# Reading a nanobody interface against MazF

Our starting design is a nanobody (VHH) of 113 residues, set against the growth inhibitor MazF from Euryarchaeota. Every structure and outcome here is computed rather than measured, so real binding could differ.

Target: MRRSRGDIWFVDLADARGHEQSGLRPAVVLAVSHGGMTIVVPLTTTPAAFSFPHTHGIERSSQNGLSSNSAALVFQIVALSQDRFVRKIGRCSVEDMEAIRVLLKDLLLLE

Starting design: DVQLVESGGGLVQPGGSLRLSCAASESVDVNQPSAWYRQGPGEQRELVAVIDAYLITTYADSVKGRFTISRDNAKNMVYLLMSNLRPEDTAVYYCNRGEGIPWGQGTQVTVSS

The two are predicted to dock like this:
Amino acid sequence: MRRSRGDIWFVDLADARGHEQSGLRPAVVLAVSHGGMTIVVPLTTTPAAFSFPHTHGIERSSQNGLSSNSAALVFQIVALSQDRFVRKIGRCSVEDMEAIRVLLKDLLLLE
Amino acid sequence: DVQLVESGGGLVQPGGSLRLSCAASESVDVNQPSAWYRQGPGEQRELVAVIDAYLITTYADSVKGRFTISRDNAKNMVYLLMSNLRPEDTAVYYCNRGEGIPWGQGTQVTVSS
């Protein structure tokens, strides 16, 4: 299935070396490369994460497909291979995408 | 801490069936997806099946049409019904109930003639 900027997908973040389940989490697609790698920002429902720097709260909606209000962990931006993408659940709103973009610019010291 | 106990594995001939169960020691967030992973000898743990909060299911290509994931939120259980088993399905099977939950010991499934 095709991935596009603004999509929200369940992604498999499981690390075979980890003792705890990092698991299946929703993630916002930021960029798709020609090599099959896709840059995402993972989401979490962990309450403490909502107060961390460079996080953005996203309210669940029918459009974004989230089952719970979530925090976008902008500081955990990561590139994932296509085999990590399980299922598209929705699309991120324009407002939430802009908020993530602003946080990325601040985190990466861009103009 | 949530503790996960997988059960239902065993030795079975090709073409056979097994039903795996995953019990959690405490209630888990029903809004989190649940899944089964498996790990064969010398292999990395791989995703087999997913069921989300809306009961939408997704399967690895290698098991589509043969495996069925289900959940019972009232009993805090997730299941994997495995049919038409093949030697390639031999692995330790682990359930996934969400972020931050320790992996269980898994349950061994061995398919051999």
């Amino acid at each position: 299935m095709r991935r596009s900027r603004g999509d929200i997908w369940f992604v498999d973040l499981a690390d075979a070396r980890g003792h705890e389940q990092s698991g299946l989490r929703p993630a916002v697609v930021l960029a798709v490369s020609h090599g099959g790698m896709t840059i995402v920002v993972p989401l979490t429902t962990t309450p403490a994460a909502f107060s961390f720097p460079h996080t953005h709260g996203i309210e669940r909606s029918s459009q974004n497909g989230l089952s719970s209000n979530s925090a976008a962990l902008v500081f955990q931006i990561v590139a994932l291979s296509q085999d990590r993408f399980v299922r598209k659940i929705g699309r991120c709103s324009v407002e939430d995408m802009e908020a993530i973009r602003v946080l990325l610019k601040d985190l990466l010291l861009l103009e | 801490d949530v503790q996960l106990v997988e059960s239902g594995g065993g030795l079975v001939q090709p073409g056979g069936s097994l039903r795996l169960s995953c019990a959690a020691s405490e209630s888990v967030d029903v809004n989190q997806p649940s899944a089964w992973y498996r790990q064969g000898p010398g292999e990395q743990r791989e995703l087999v099946a997913v069921i989300d909060a809306y009961l939408i299911t997704t399967y690895a290509d290698s098991v589509k049409g043969r495996f069925t994931i289900s959940r019972d939120n009232a009993k805090n259980m997730v299941y994997l019904l495995m049919s038409n088993l093949r030697p390639e399905d031999t692995a330790v099977y682990y359930c996934n109930r969400g972020e931050g939950i320790p992996w269980g010991q898994g349950t061994q499934v061995t398919v051999s003639s």

Numbering runs sequentially along each chain, without an antibody scheme. The binder's P33, L47, V50 and T58 rest on a hydrophobic patch formed by the target's F10, L24 and V86. Binder D52 and E99 make salt bridges with target R87 and R25, respectively, while binder Q32 and Y37 hydrogen-bond to target T45 and D12. The CDR3 backbone runs along target Q21.

Each design changes the binder and is compared with the incumbent, the best design so far.

## Y54K

How does Y54K, in CDR2, compare with the starting design?

Result: It probably outperforms the start, and becomes the incumbent. The tyrosine hydrogen-bonds to target R60 and the L66 backbone and lies against S67, whereas lysine only grazes G65. Binder N31 also trades its backbone hydrogen bond to target S67 for simple contact. Losing hydrogen bonds does not explain a gain, so the cause remains open.

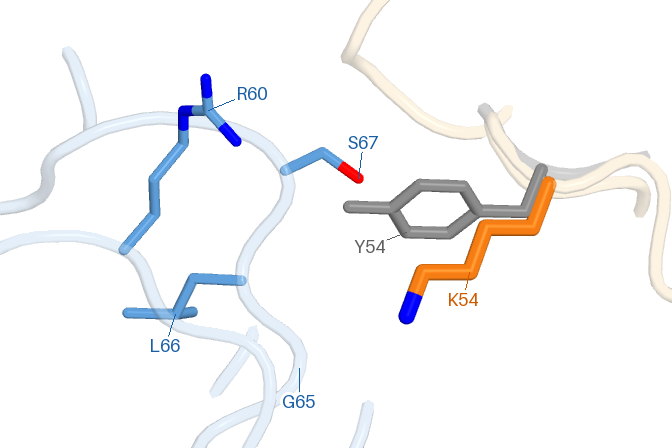
Y54K near target R60, G65, L66 and S67, with the old side chain gray, the new one orange and the target's residues blue. Each close-up shows one of several predicted models, with close polar atoms joined by dashes; the text goes by what most predictions agree on, which may be fewer bonds.

## D52E

Does D52E, in CDR2, improve, impair or maintain binding?

Result: It likely maintains binding, and D52 stays. Glutamate is a methylene longer than aspartate, yet keeps both the salt bridge to target R87 and the contact with F10. Binder N31 slips off target S67. The site seems to accept either acid.

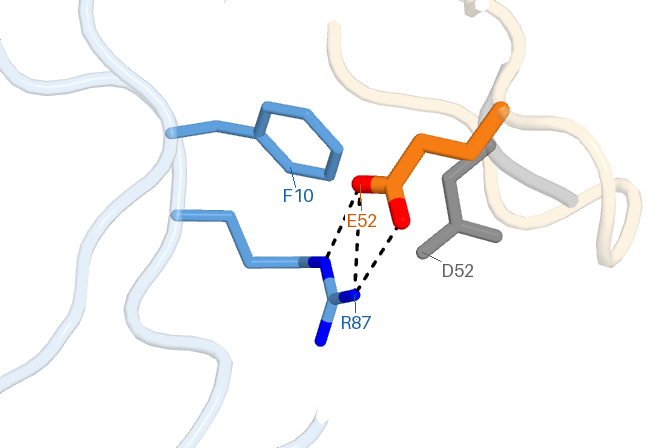
D52E with target F10 and R87.

## P33S + G98I

What is the verdict on P33S in CDR1 together with G98I in CDR3?

Result: Strongly unfavourable, with much weaker predicted binding. In the incumbent, P33 sits against target F10 and the G98 backbone hydrogen-bonds to target Q21. The new design cannot be placed reliably, leaving no contacts to read. Replacing rigid proline or flexible glycine could reshape either loop, but we cannot tell which change is responsible.

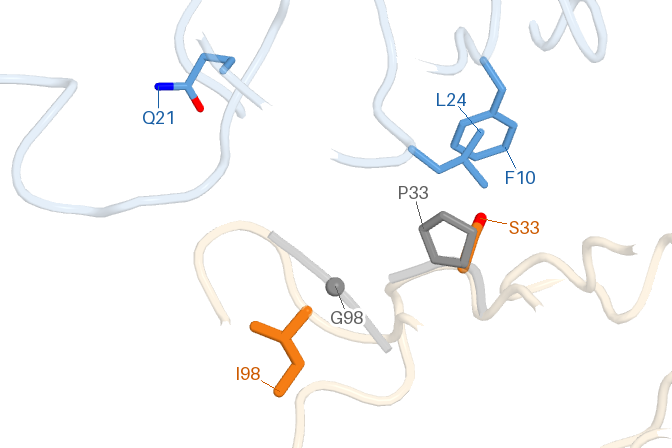
P33S + G98I with target F10, Q21 and L24.

## T57I

What does T57I, in CDR2, do to binding?

Result: Neutral, by prediction, and the incumbent stands. Neither threonine nor isoleucine holds a lasting contact with the target, which plausibly explains the indifference. Elsewhere, binder I101 settles against target Q21, without evident benefit.

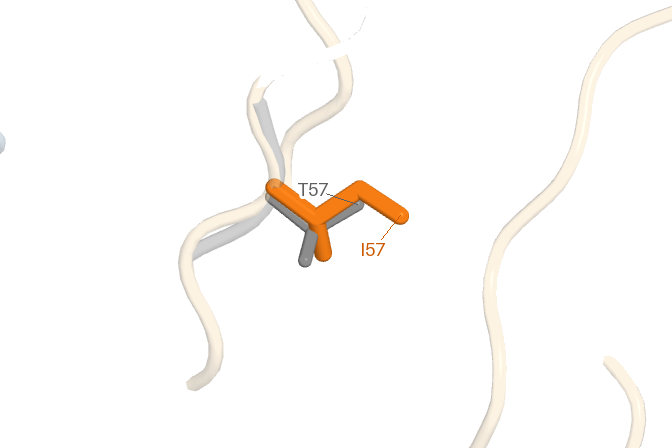
T57I, with no target residue close enough to be drawn.

## V50I

How does V50I, in CDR2, measure up to the incumbent?

Result: It probably underperforms. Both side chains lie against target L24, so the extra carbon finds no new partner. Binder T58 even gains a hydrogen bond to target R87. The contacts show no clear penalty, though valine may already fill the available space.

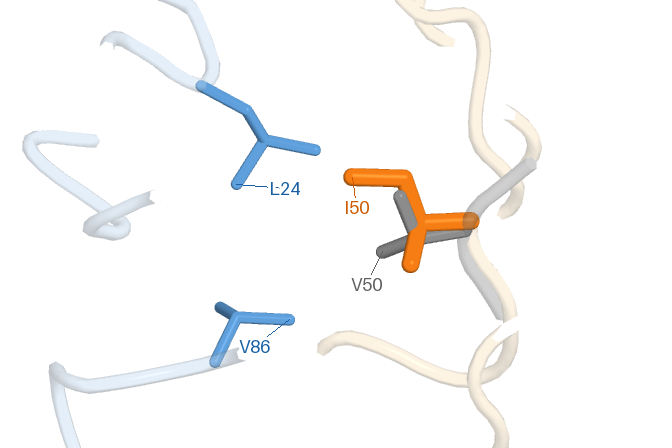
V50I with target L24 and V86.

## V50Y

Does V50Y, at the same position, help, hurt or preserve binding?

Result: It likely hurts. Tyrosine reaches beyond target L24 to F10, V86 and R87, but binder D52 loses its contact with F10. Both larger residues fare worse than valine, which suggests crowding. Touching more of the target need not mean fitting it better.

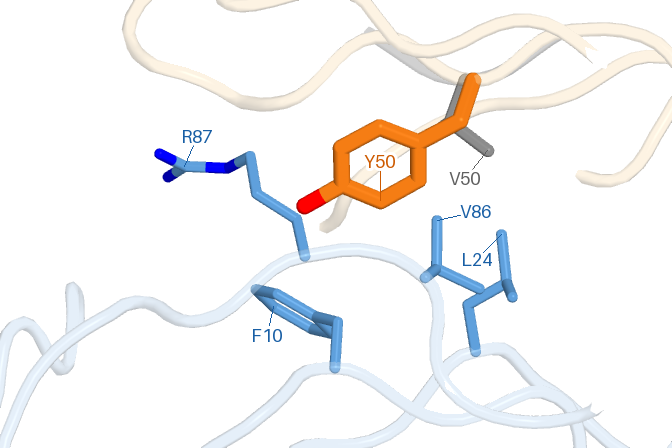
V50Y with target F10, L24, V86 and R87.

## E99Q

What should we make of E99Q, in CDR3?

Result: Unfavourable, with weaker binding expected. Glutamate forms a salt bridge with target R25 and a hydrogen bond to T44. Glutamine touches S22 and still hydrogen-bonds to R25, but loses the charge pairing and the T44 bond. Since the side chains are similar in shape, the carboxylate appears to be what matters.

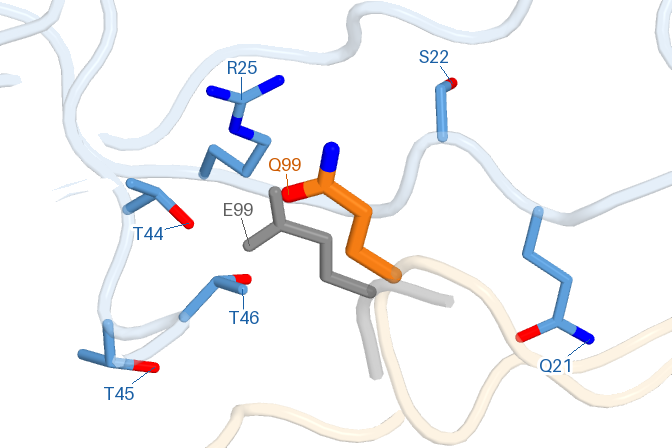
E99Q with target S22, R25, T44 and their neighbours.

## K54E

What is the effect of K54E, a charge reversal in CDR2?

Result: Negative, in the model. Lysine's light touch on target G65 disappears, and glutamate finds no stable partner, although binder V50 gains contact with target V86. Lysine thus outranks both tyrosine and glutamate. A longer-range preference for positive charge could account for that, but no direct contact demonstrates it.

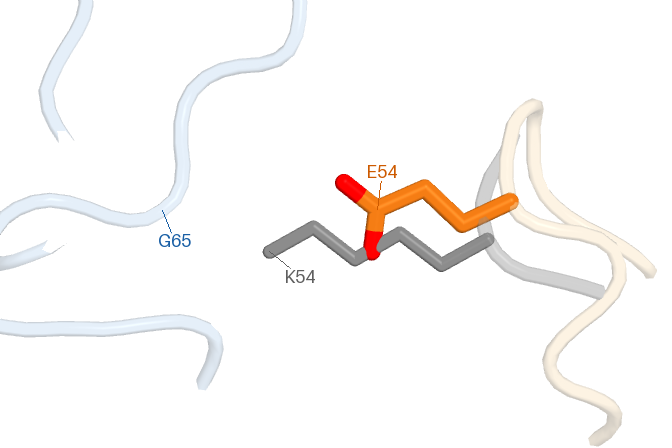
K54E with target G65.

## D52Y

How does D52Y, in CDR2, fare against the incumbent?

Result: It probably underperforms by a wide margin. Tyrosine touches target F10 and R87 but cannot form the salt bridge, and binder T58 comes away from target V86. With glutamate tolerated here, the likely requirement is a negative charge facing R87, though the ring's bulk may add to the damage.

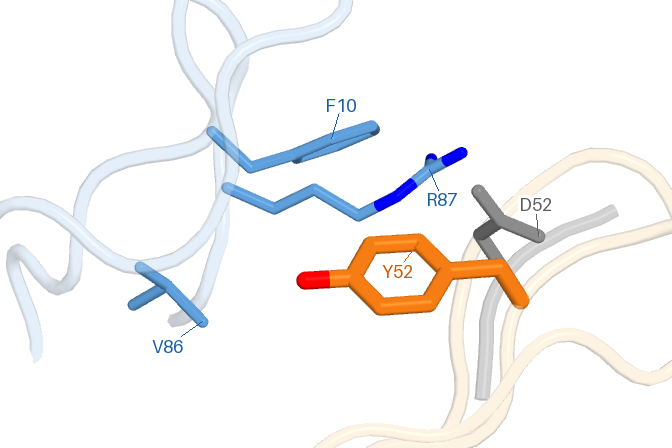
D52Y with target F10, V86 and R87.

## T58I

Will T58I, in CDR2, strengthen, weaken or maintain binding?

Result: It likely weakens binding severely. Threonine rests against target V86, which might seem to invite a more hydrophobic residue. With isoleucine, however, the model finds no dependable arrangement of the complex. The smaller size or the hydroxyl of threonine may be needed, but we have no new contacts to decide between them.

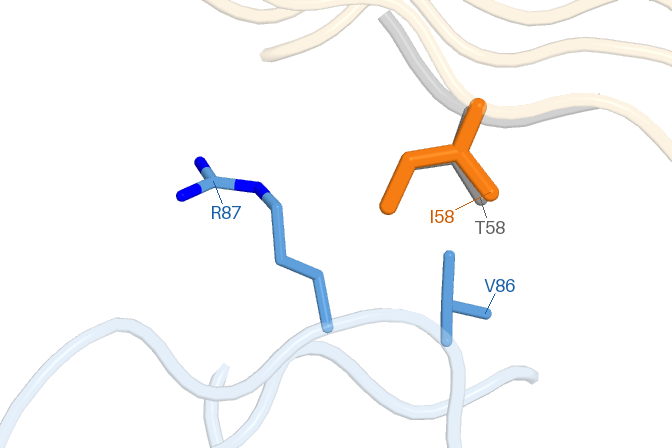
T58I with target V86 and R87.

## A35T + T57I

What is the verdict on A35T in CDR1 combined with T57I in CDR2?

Result: Favourable, with better predicted binding, and both changes enter the incumbent. Alanine only brushes target L24, while threonine sits firmly against it. Binder E99 gains contact with target T44 and hydrogen bonds to T45, including its backbone, as binder G100 loses its backbone bond to target Q21.

I57 still stays clear of the target, and T57I alone is neutral. That points to A35T, perhaps filling a small gap beside L24, although it is not tested by itself.

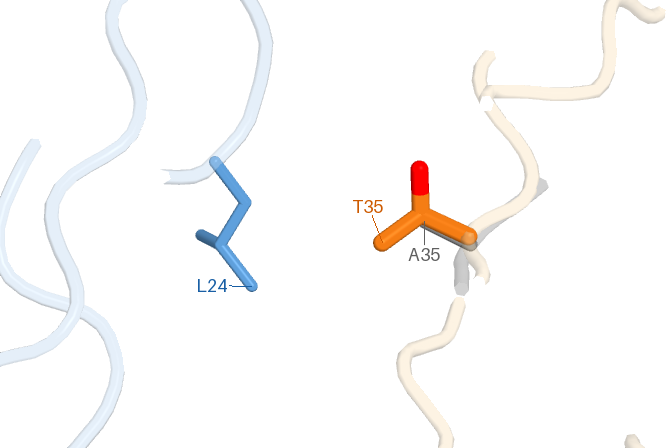
A35T with target L24.

## I56Y + I101L

How do I56Y in CDR2 and I101L in CDR3 together affect binding?

Result: Negative, as modelled. Tyrosine lies against target R87, as isoleucine does. At binder position 101, contact with target Q21 gives way to a hydrogen bond between backbones. Neither observation clearly explains the decline, and this design cannot separate the two changes.

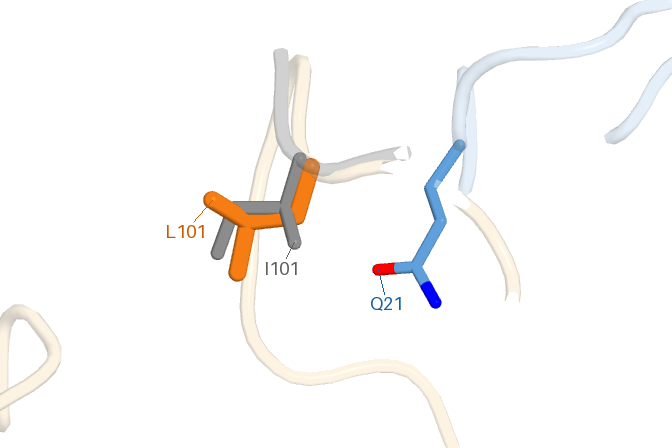
I101L with target Q21.

## N31L

Where does N31L, in CDR1, stand relative to the incumbent?

Result: It probably falls short. Both residues only skim target S67 and S68, polar neighbours that offer leucine little hydrophobic surface. Binder G100 regains its backbone bond to target Q21 and binder W103 meets target H19 and E20, but binder E99 loses a hydrogen bond to target T45. The cost may therefore be partly indirect.

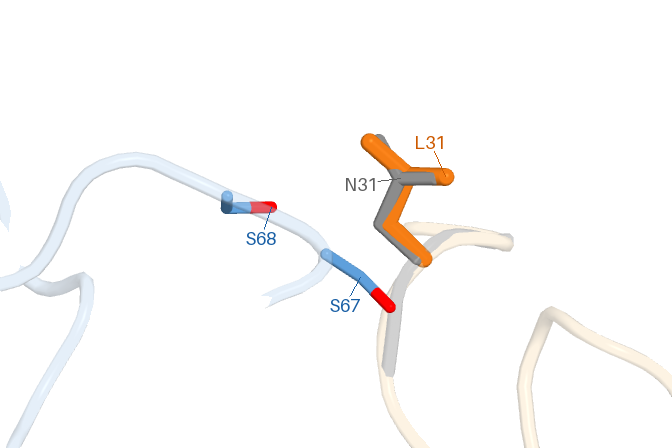
N31L with target S67 and S68.

## Q32H

Does Q32H, in CDR1, improve, impair or maintain binding?

Result: It likely impairs binding. Histidine keeps the hydrogen bond to target T45 and adds close contact with the same residue, so the contacts do not account for the loss. Glutamine's flexible amide may simply meet T45 more comfortably than a rigid ring.

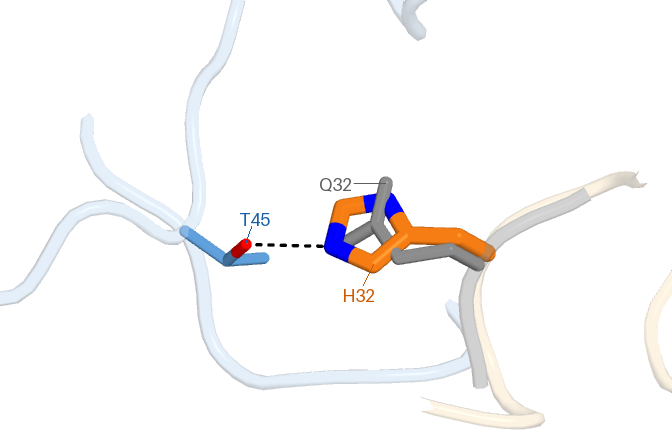
Q32H with target T45.

## G100N

How should we judge G100N, in CDR3?

Result: Favourable, with binding expected to improve, and this design becomes the incumbent. Glycine has no side chain and makes only glancing contact with target Q21. Asparagine hydrogen-bonds to target T46, extending the polar contacts that binder E99 makes with T44 and T45. That new bond is the plausible source of the gain.

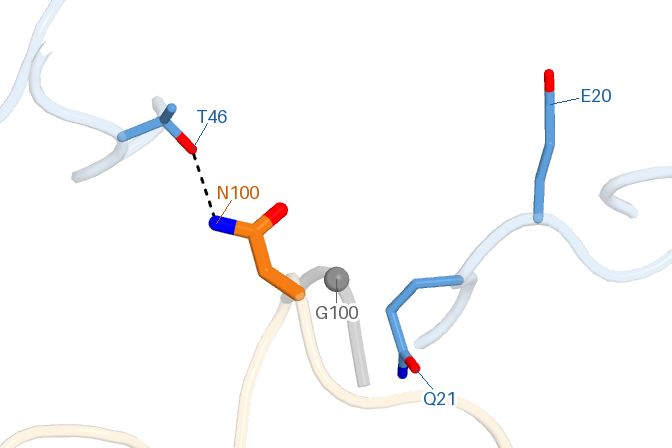
G100N with target E20, Q21 and T46.

## I56F

What is the effect of I56F, in CDR2?

Result: Strongly negative, by prediction. Both side chains lie against target R87, so the contacts leave the size of the drop unexplained. Aromatic rings often pair well with arginine, but this site may favor a branched aliphatic shape. That reading also fits the decline with I56Y + I101L.

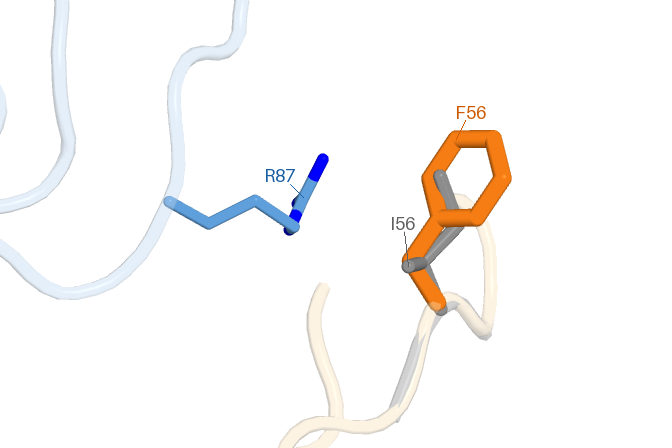
I56F with target R87.

## T58I + G98N

How does T58I in CDR2, joined by G98N in CDR3, compare with the incumbent?

Result: It probably does far worse. In the incumbent, T58 touches target V86 and G98 has no persistent contact. The changed binder has no trustworthy placement, just as with T58I alone. That change could account for the whole loss, so we learn little about G98N.

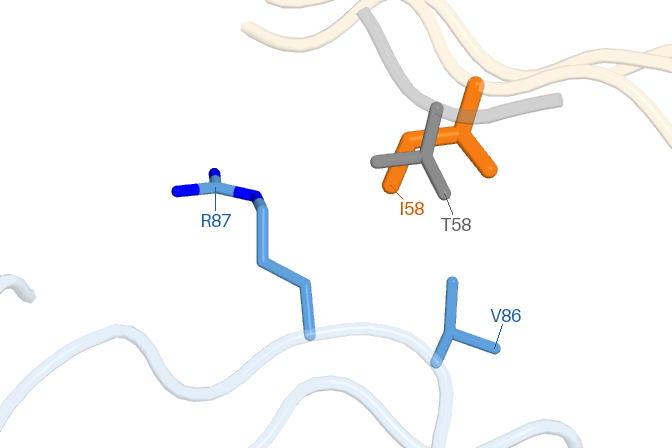
T58I with target V86 and R87.

## What MazF asks of a binder

The best design carries A35T + Y54K + T57I + G100N. Its predicted binding is far better than the start's, and its interface is modelled with confidence.

Final design: DVQLVESGGGLVQPGGSLRLSCAASESVDVNQPSTWYRQGPGEQRELVAVIDAKLIITYADSVKGRFTISRDNAKNMVYLLMSNLRPEDTAVYYCNRGENIPWGQGTQVTVSS

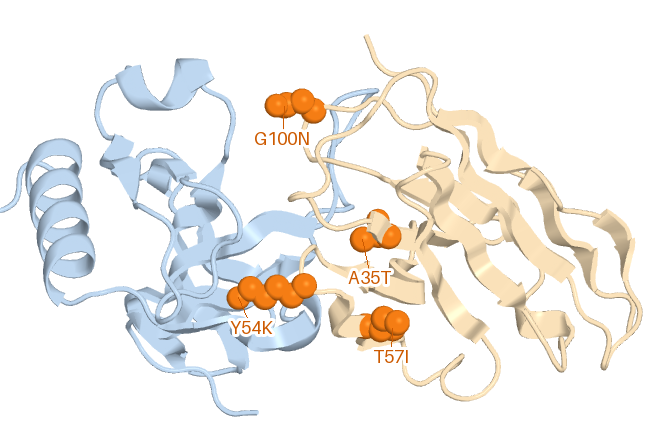
The final complex, with the target pale blue, the binder pale orange and the side chains that differ from the start as orange spheres.

The predictions favor closely fitted side chains over the target's F10, L24 and V86: binder P33, T35, V50 and T58, supported by framework L47. Target R87 calls for an acid at binder position 52, with isoleucine at 56 alongside.

On the polar side, they favor binder Q32, E99 and N100, which hydrogen-bond to the target's T44 to T46 stretch. Glutamate is preferred to glutamine at 99, although its early salt bridge to target R25 is absent from the final interface. Binder Y37 keeps its hydrogen bond to target D12, but is never varied. At the margins, lysine is preferred at binder position 54, while 57 accepts threonine or isoleucine.

The predictions argue against larger residues at binder position 50, isoleucine at 58, aromatic rings at 32, 52 or 56, leucine at 31, glutamate at 54 and the pairing P33S + G98I. Overall, they favor keeping the acids at 52 and 99 and adding modest side chains where a gap or hydrogen-bond partner is available.